# Fitting a minibinder to a DUF2846 protein

The surface this binder covers is mostly loop: one stretch of the target presents an aspartate, a valine and a phenylalanine, and another an alanine, a second phenylalanine and a serine. The target is a DUF2846 domain-containing protein from Flavobacteriaceae, possibly just one domain of it, and the binder is a helical miniprotein of 65 residues.

Target sequence: MQKKYYNIITLILLSLFINSCGVKKIISEKNYTYIPKHNINIENLGNGKILFFNGEYYCPLIECGIKTKMNVHFNNISFGQINYGEYFIVEMDYGEYDVQLKHRDVFNMKSKHKIIINANTKVIKLKPTAFSNSIKIVNELPKEFKFFNQVTSETIN

Starting binder: DDAVSDKLFRKFLRNVEKYAQDPALYERIKNSVGRKAGFFTPSQRRQLIRALDNSEAVIRRRAQQ

Here is the predicted structure of the unmutated complex.
């Protein structure tokens, strides 16, 4: 009887750890460019300064935020983890990049893409999908951008 | 949304076959299949249902020792 309860408690604890995680947190190897949010507009972007965002528009519901963490790599360089309703700005050289995106639903949903960065690239949309992920150069800020938040990354001291 | 591609379906089905026989994951995987039902053709849904039924049978046999 006590053995049974100990095993049940152990399984419950393991379940809590598994259920609390999306994809593993990764740290950006790129420095994010800071622009005060009220100064972010299309005219301040481009020429290698690119805004990435996750999602269609800000979603205040908790289920949007919980399910939508995404790990982003360009040419195997970590750009960090971006949650639904977040953005970051990175300065990039022009050229073709191999992109790897990963989010967790019931399984790890991984995808690979190719994207070309040039002087006209200003805004890139990232979106977790039911079976994969999408990335698209959209060159416009999302609707309701005022509710989006800049990614907070841990920095290496 | 659009119907799932054959490549993505086969990958998803393979993951169901691999992981749904784990009793800790079975219900979460079954629920995910249900939430995604609209992306599948009738043939694809039948394949997923067979995979879940096979996995449930494995779980029951292992629970009986």
């Amino acid at each position: 009887m006590q053995k049974k309860y100990y095993n049940i408690i152990t399984l419950i604890l393991l379940s809590l750890f598994i259920n609390s995680c999306g994809v593993k947190k990764i740290i950006s190897e790129k420095n994010y460019t800071y622009i005060p949010k009220h100064n972010i507009n299309i005219e301040n972007l481009g020429n290698g300064k690119i805004l990435f965002f996750n999602g269609e528009y800000y979603c205040p519901l908790i289920e949007c935020g919980i399910k939508t963490k995404m790990n982003v790599h360009f040419n195997n360089i970590s750009f960090g983890q971006i949650n639904y309703g977040e953005y970051f700005i990175v300065e990039m050289d022009y050229g073709e990049y191999d992109v790897q995106l990963k989010h967790r639903d019931v399984f790890n949903m991984k995808s690979k893409h190719k994207i070309i960065i040039n002087a006209n690239t200003k805004v890139i949309k990232l979106k977790p999908t039911a079976f994969s992920n999408s990335i698209k150069i959209v060159n416009e800020l999302p609707k309701e951008f005022k509710f989006f938040n800049q990614v907070t990354s841990e920095t290496i001291n | 949304d659009d119907a799932v591609s054959d490549k993505l379906f086969r990958k998803f089905l393979r993951n169901v076959e691999k992981y749904a026989q784990d009793p800790a994951l079975y219900e979460r995987i079954k629920n995910s299949v249900g939430r995604k039902a609209g992306f599948f053709t009738p043939s694809q849904r039948r394949q997923l249902i067979r995979a879940l039924d096979n996995s449930e049978a494995v779980i029951r046999r292992r629970a009986q020792q």

Every structure and every effect on binding here is a computer model's judgment, with nothing measured. Each mutant is made from, and compared with, the working design, meaning the best binder so far. Substitutions are always in the binder.

## 1. Tyr19Met and Ile29Met

What happens with a methionine in each of the first two helices? Predicted affinity decreases. Both original side chains rest against target Phe107, and the mutant cannot be placed reliably. Flexible methionines may hold that ring less firmly, though either substitution could be responsible.

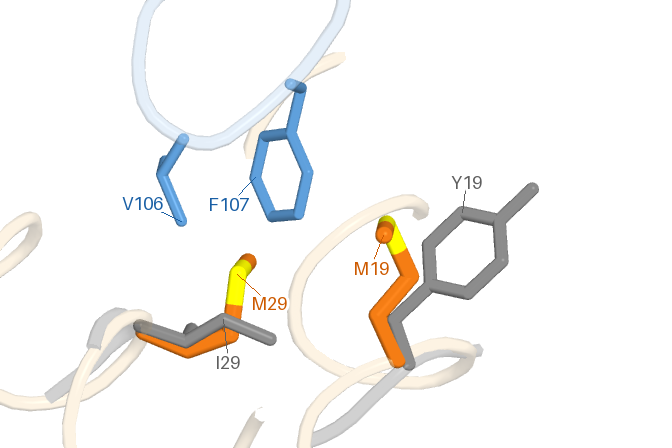
Tyr19Met and Ile29Met overlaid on the earlier pose near target Val106 and Phe107, with old side chains gray, new ones orange and target residues blue. In every panel, a dashed line is a polar contact in that particular model; the text counts only contacts that most of the models share.

## 2. Phe40Tyr

How does a hydroxyl on this loop residue affect binding? It lowers predicted affinity. Phe40 lies against target Phe131, while the tyrosine mutant has no dependable pose. Perhaps the polar group finds no partner in these greasy surroundings.

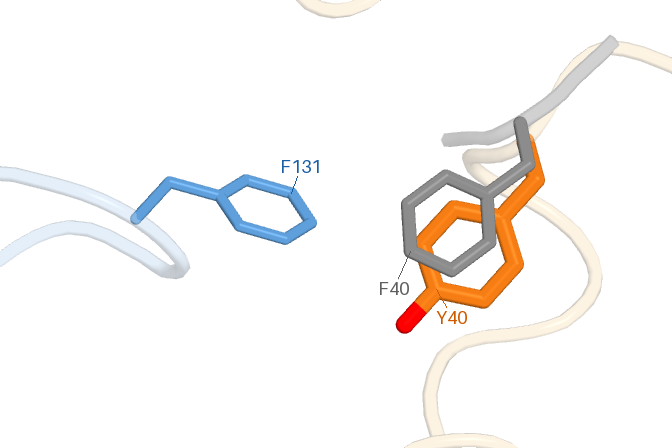
Phe40Tyr overlaid on the earlier pose, beside target Phe131.

## 3. Tyr19Trp and Ile29Phe

What do larger aromatic side chains do at these two positions? Predicted affinity falls. The original pair touches target Phe107, but the mutant's placement is uncertain. Rings often pack well together, yet these may crowd the space around that phenylalanine.

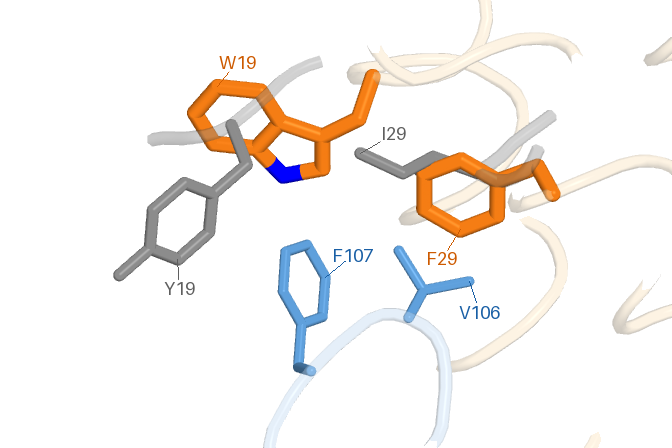
Tyr19Trp and Ile29Phe near target Val106 and Phe107.

## 4. Phe12Trp, Ser32Arg and Phe39Lys

How does the binder fare with a tryptophan in helix 1 and two positive charges in helix 2? Its predicted affinity drops. Phe12 originally meets target Phe107, Met109 and Phe131; Ser32 meets target Val106; and Phe39 meets target Ala130 and Phe131. No trustworthy pose emerges for the mutant. Added bulk or charge against these nonpolar partners could explain the loss.

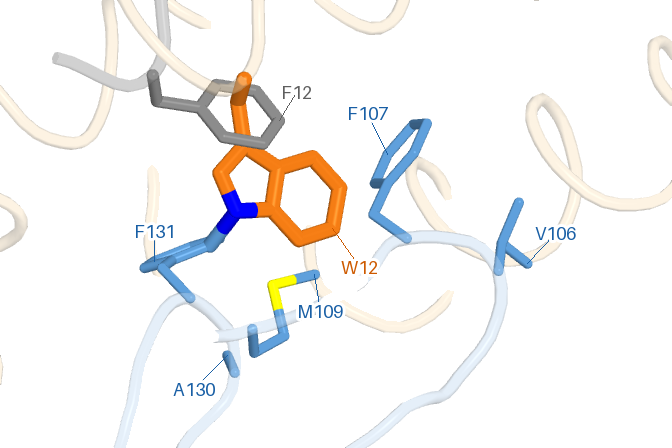
Phe12Trp among target Val106, Phe107, Met109, Ala130 and Phe131.

## 5. Leu8Thr, Lys11Gln and Ser32Lys

What follows from placing polar side chains at these three sites? The result is a decrease in predicted affinity. Leu8 sits on target Phe131 and Ser132, Lys11 grazes target Lys110, and Ser32 touches target Val106. With the mutant's position unresolved, the cause is unclear, although both losing mutants at position 32 put a long, charged side chain there.

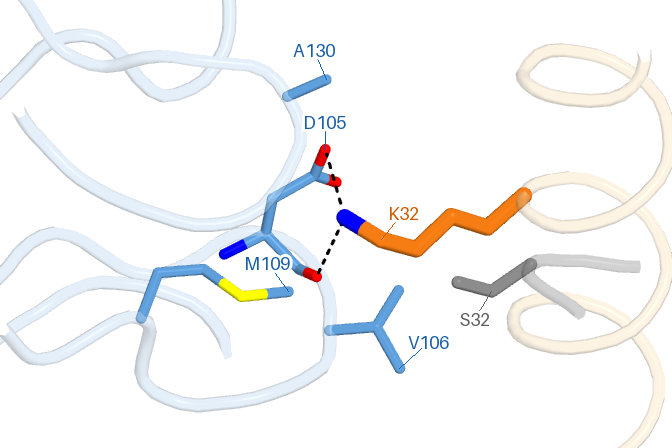
Ser32Lys near target Asp105, Val106, Met109 and Ala130.

## 6. Val4Tyr and Asn15Met

What about a ring in the opening loop and a methionine in helix 1? Predicted affinity goes down. Val4 contacts target Phe131 and Asn15 contacts target Phe107. The replacements offer more nonpolar surface, but the model cannot settle on a complex, so they may simply fit less well.

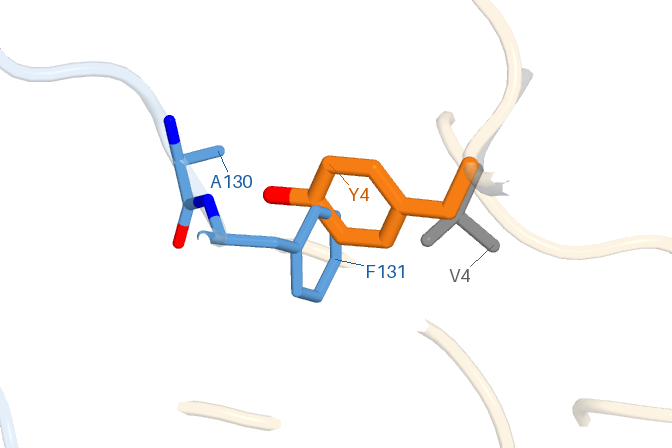
Val4Tyr overlaid on the earlier pose, near target Ala130 and Phe131.

## 7. Leu25Met and Arg28Gln

How does helix 2 respond to a methionine and the removal of a charge? Predicted affinity increases, and this mutant becomes the working design. Leu25 has no steady contact, whereas Met25 just reaches target Val106. Arg28 brushes target Ile18 and Val106, and Gln28 only the valine. Neutral side chains may suit this nonpolar edge, but such faint contacts do not establish why, or which substitution matters.

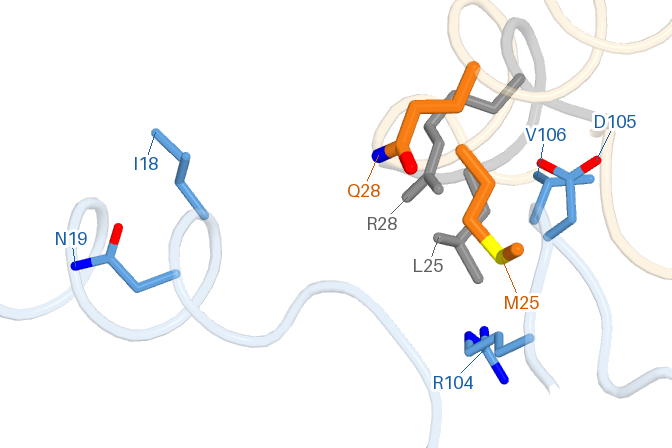
Leu25Met and Arg28Gln near target Ile18, Asn19, Arg104, Asp105 and Val106.

## 8. Ser32Ala

What is the effect of removing this helix 2 hydroxyl? Predicted affinity is essentially unchanged, so the working design keeps serine. Both side chains nestle against target Val106, suggesting that the hydroxyl contributes little.

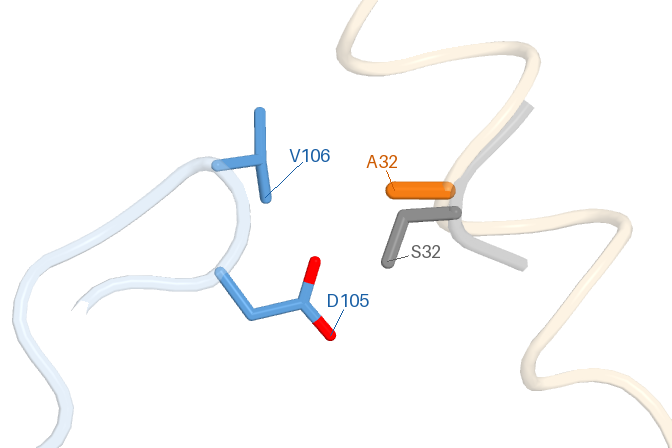
Ser32Ala beside target Asp105 and Val106.

## 9. Val16Ile and Lys36Asn

What comes of lengthening a valine and exchanging a lysine for asparagine? Predicted affinity decreases sharply. Val16 touches target Phe107. Lys36 forms a salt bridge with target Asp105, hydrogen bonds to the backbone of target Ala130 and lies along target Phe131. The mutant has no reliable pose. Short, neutral asparagine cannot make that salt bridge, a plausible cause, though Ile16 may share responsibility.

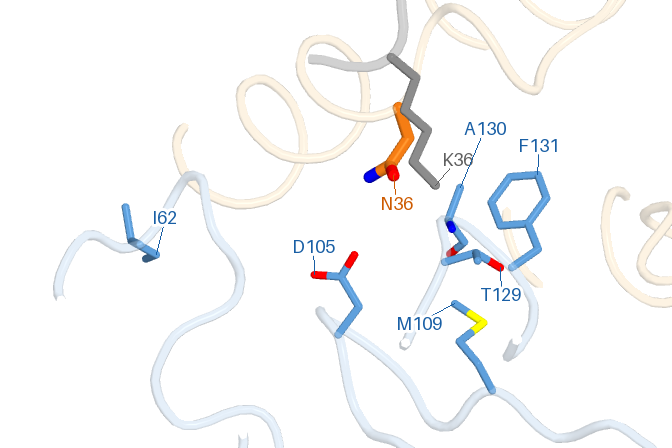
Lys36Asn among target Ile62, Asp105, Met109, Thr129, Ala130 and Phe131.

## 10. Ile29Tyr

What does tyrosine do at this helix 2 position? It reduces predicted affinity. Ile29 rests on target Phe107, but Tyr29 meets target Val106 instead, and the binder shifts. Binder Ser32 gains a hydrogen bond to target Asp105, while binder Phe12 leaves target Phe107 and Met109, and binder Asn15 also leaves Phe107. The new bond apparently does not repay the lost packing.

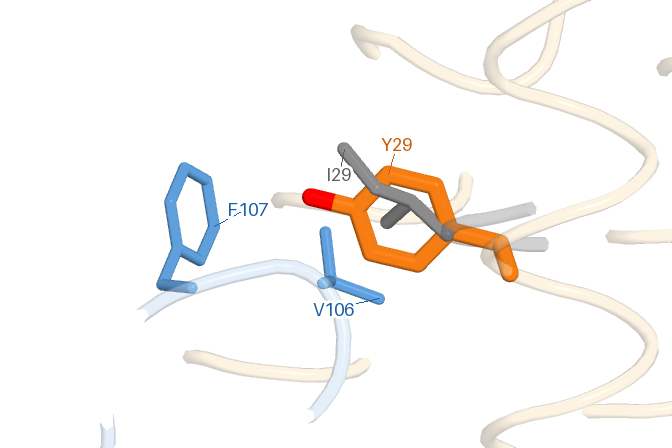
Ile29Tyr beside target Val106 and Phe107.

## 11. Leu8Thr

How does this helix 1 substitution behave alone? Predicted affinity declines. Leucine and threonine both touch target Phe131, so the contacts offer no clear explanation. Threonine is smaller, more polar and less comfortable in a helix, any of which could matter.

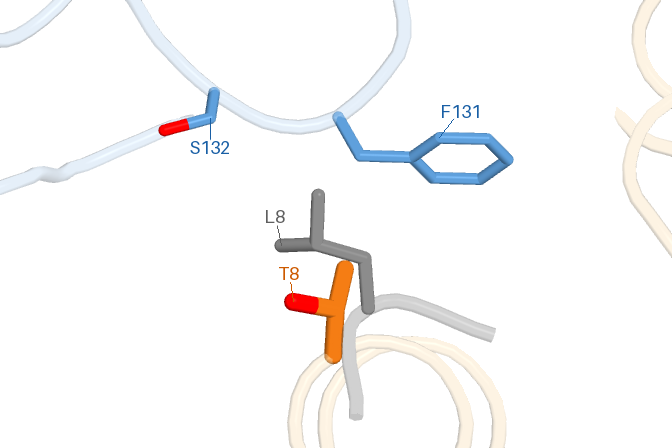
Leu8Thr beside target Phe131 and Ser132.

## 12. Phe39Tyr

What happens when this helix 2 ring gains a hydroxyl? Predicted affinity rises, and Tyr39 joins the working design. Like phenylalanine, it packs against target Ala130 and Phe131, though it gives up a contact with target Ile62. No new hydrogen bond appears, and the contacts leave the gain unexplained.

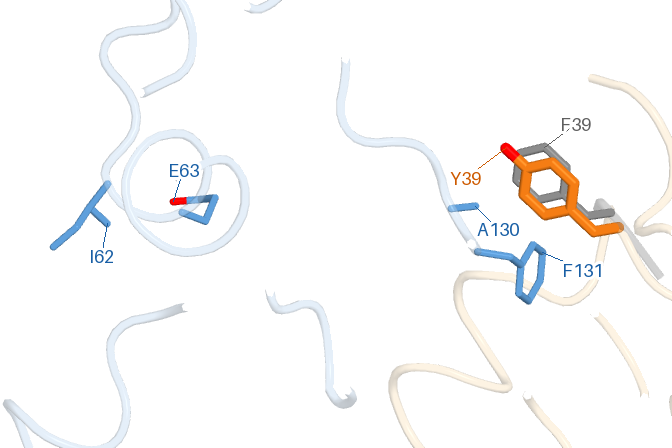
Phe39Tyr near target Ile62, Glu63, Ala130 and Phe131.

## 13. Phe12Ile and Phe40Leu

How do aliphatic side chains compare with these two rings? The mutant shows a large decrease in predicted affinity. Phe12 spans target Phe107, Met109 and Phe131, and Phe40 also meets Phe131; without them, the binder's placement becomes unreliable. Smaller side chains probably leave gaps around the target's rings, though their separate effects are unknown.

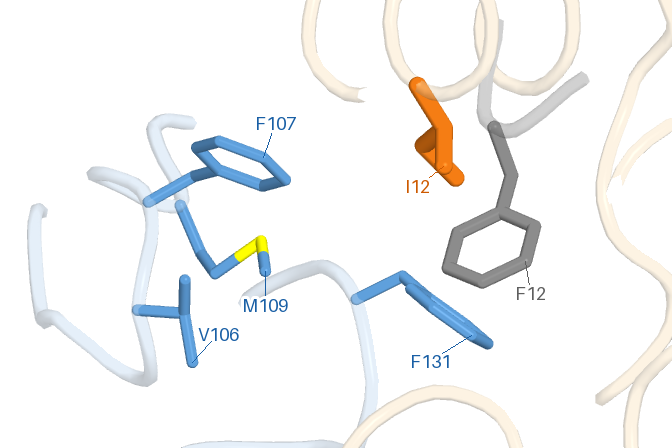
Phe12Ile among target Val106, Phe107, Met109 and Phe131.

## 14. Ala3Leu, Phe12Tyr and Asp53Glu

What results from changing the opening loop, helix 1 and helix 3 together? Predicted affinity increases, and all three substitutions enter the working design. Positions 3 and 53 make no lasting target contact before or after. Tyr12 keeps target Phe107 and Phe131 but loses Met109. Binder Lys11 gains a hydrogen bond to the backbone of target Lys110, while binder Ile29 loses a contact with target Val106. The new bond may help, but no single substitution can take the credit.

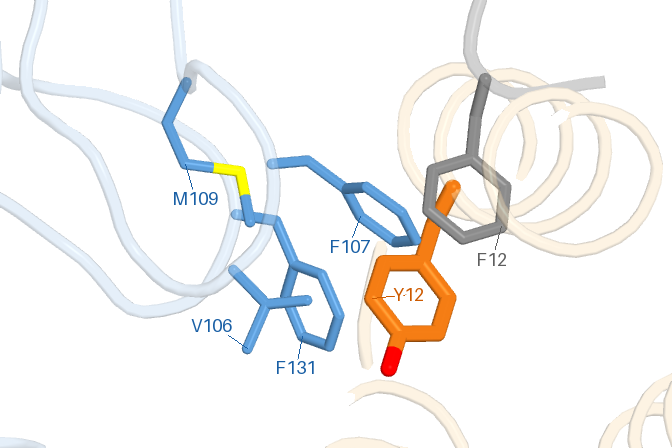
Phe12Tyr among target Val106, Phe107, Met109 and Phe131.

## 15. Leu8Phe

What does an aromatic ring do at this helix 1 site? Predicted affinity falls steeply. Phe8 touches target Phe131 and Ser132 just as leucine does, but binder Lys11 loses its hydrogen bond to target Lys110. The bulkier side chain may nudge the helix out of its preferred position.

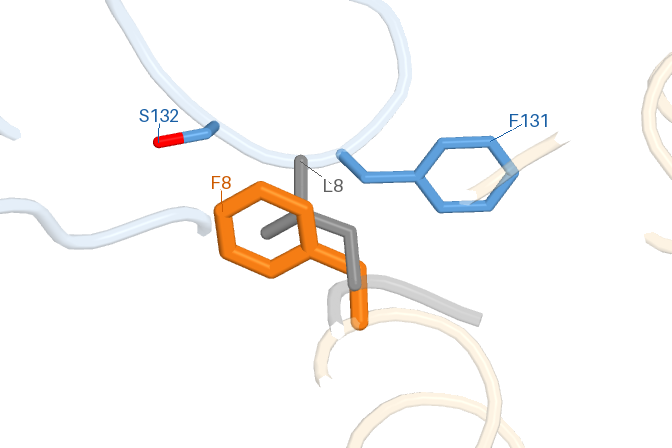
Leu8Phe beside target Phe131 and Ser132.

## 16. Leu8Pro

How does proline fare in the same place? It brings a large drop in predicted affinity. Leucine covers target Phe131 and Ser132, whereas proline only skims Phe131. Proline also lacks the backbone hydrogen that helices use for bonding, so it may distort helix 1.

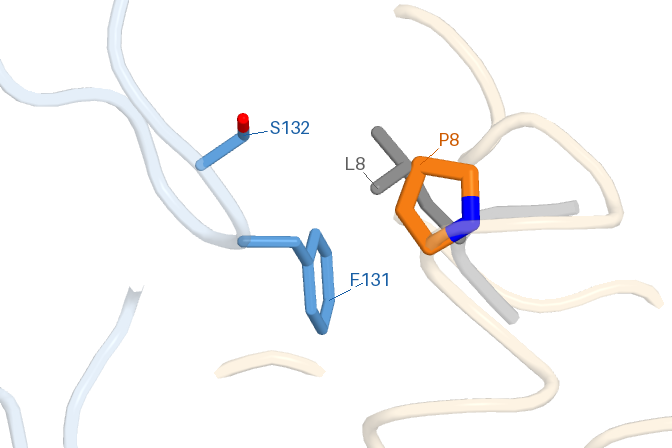
Leu8Pro beside target Phe131 and Ser132.

## 17. Ile29Met

What does this helix 2 methionine do by itself? Predicted affinity decreases greatly. Ile29 packs against target Phe107, and the mutant yields no convincing pose. Methionine is similarly greasy, so isoleucine's compact, branched shape seems to matter, which also fits the losses with phenylalanine and tyrosine.

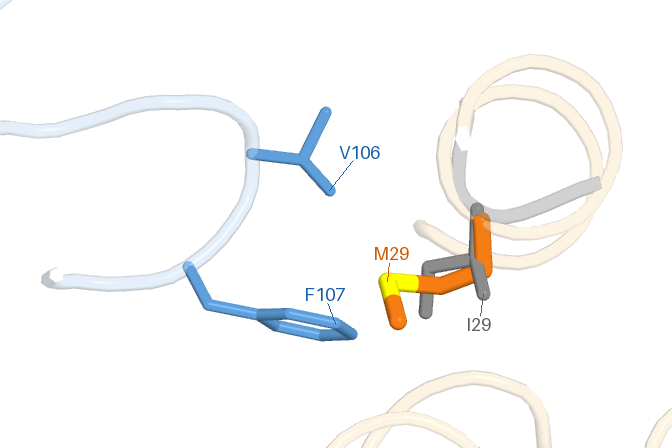
Ile29Met overlaid on the earlier pose, near target Val106 and Phe107.

## What this target wants from a binder

The best design is mutant 14, which carries Ala3Leu, Phe12Tyr, Leu25Met, Arg28Gln, Phe39Tyr and Asp53Glu. Its predicted affinity is far higher than that of the starting binder, and its interface is modelled with confidence.

Final binder: DDLVSDKLFRKYLRNVEKYAQDPAMYEQIKNSVGRKAGYFTPSQRRQLIRALENSEAVIRRRAQQ

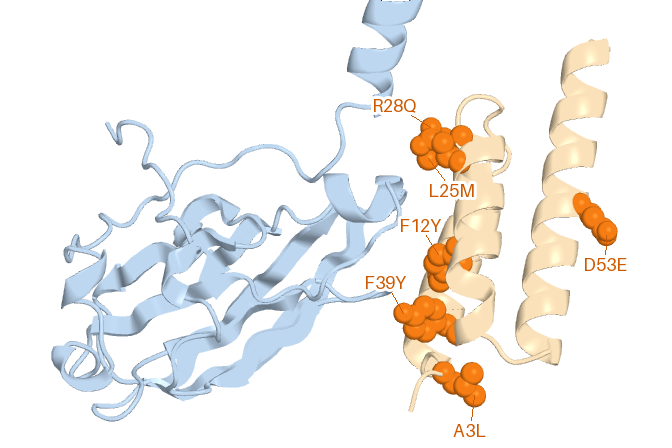
The whole final complex, with the target pale blue, the binder pale orange and side chains that differ from the start as orange spheres.

The predictions favor closely fitted, mostly nonpolar packing around the target's two loop phenylalanines. Binder Asn15, Val16, Tyr19 and Ile29 surround target Phe107, while binder Val4, Leu8, Tyr39 and Phe40 gather around target Phe131. Binder Tyr12 bridges the two.

Single substitutions give the firmest guidance, favoring leucine at binder position 8, isoleucine at 29, tyrosine at 39 and phenylalanine at 40, with either serine or alanine at 32 against target Val106. Combined substitutions suggest, less surely, tyrosine or phenylalanine at 12 and the Met25 and Gln28 pair at the edge. The favored design also keeps binder Lys36 for target Asp105 and the Ala130 backbone, and binder Lys11 for the target Lys110 backbone.

The predictions argue against threonine, phenylalanine or proline at binder position 8, methionine or aromatic rings at 29, and tyrosine at 40. More tentatively, they discourage long positive side chains at 32, shortening Lys36, and removing the rings at 12 and 40 together.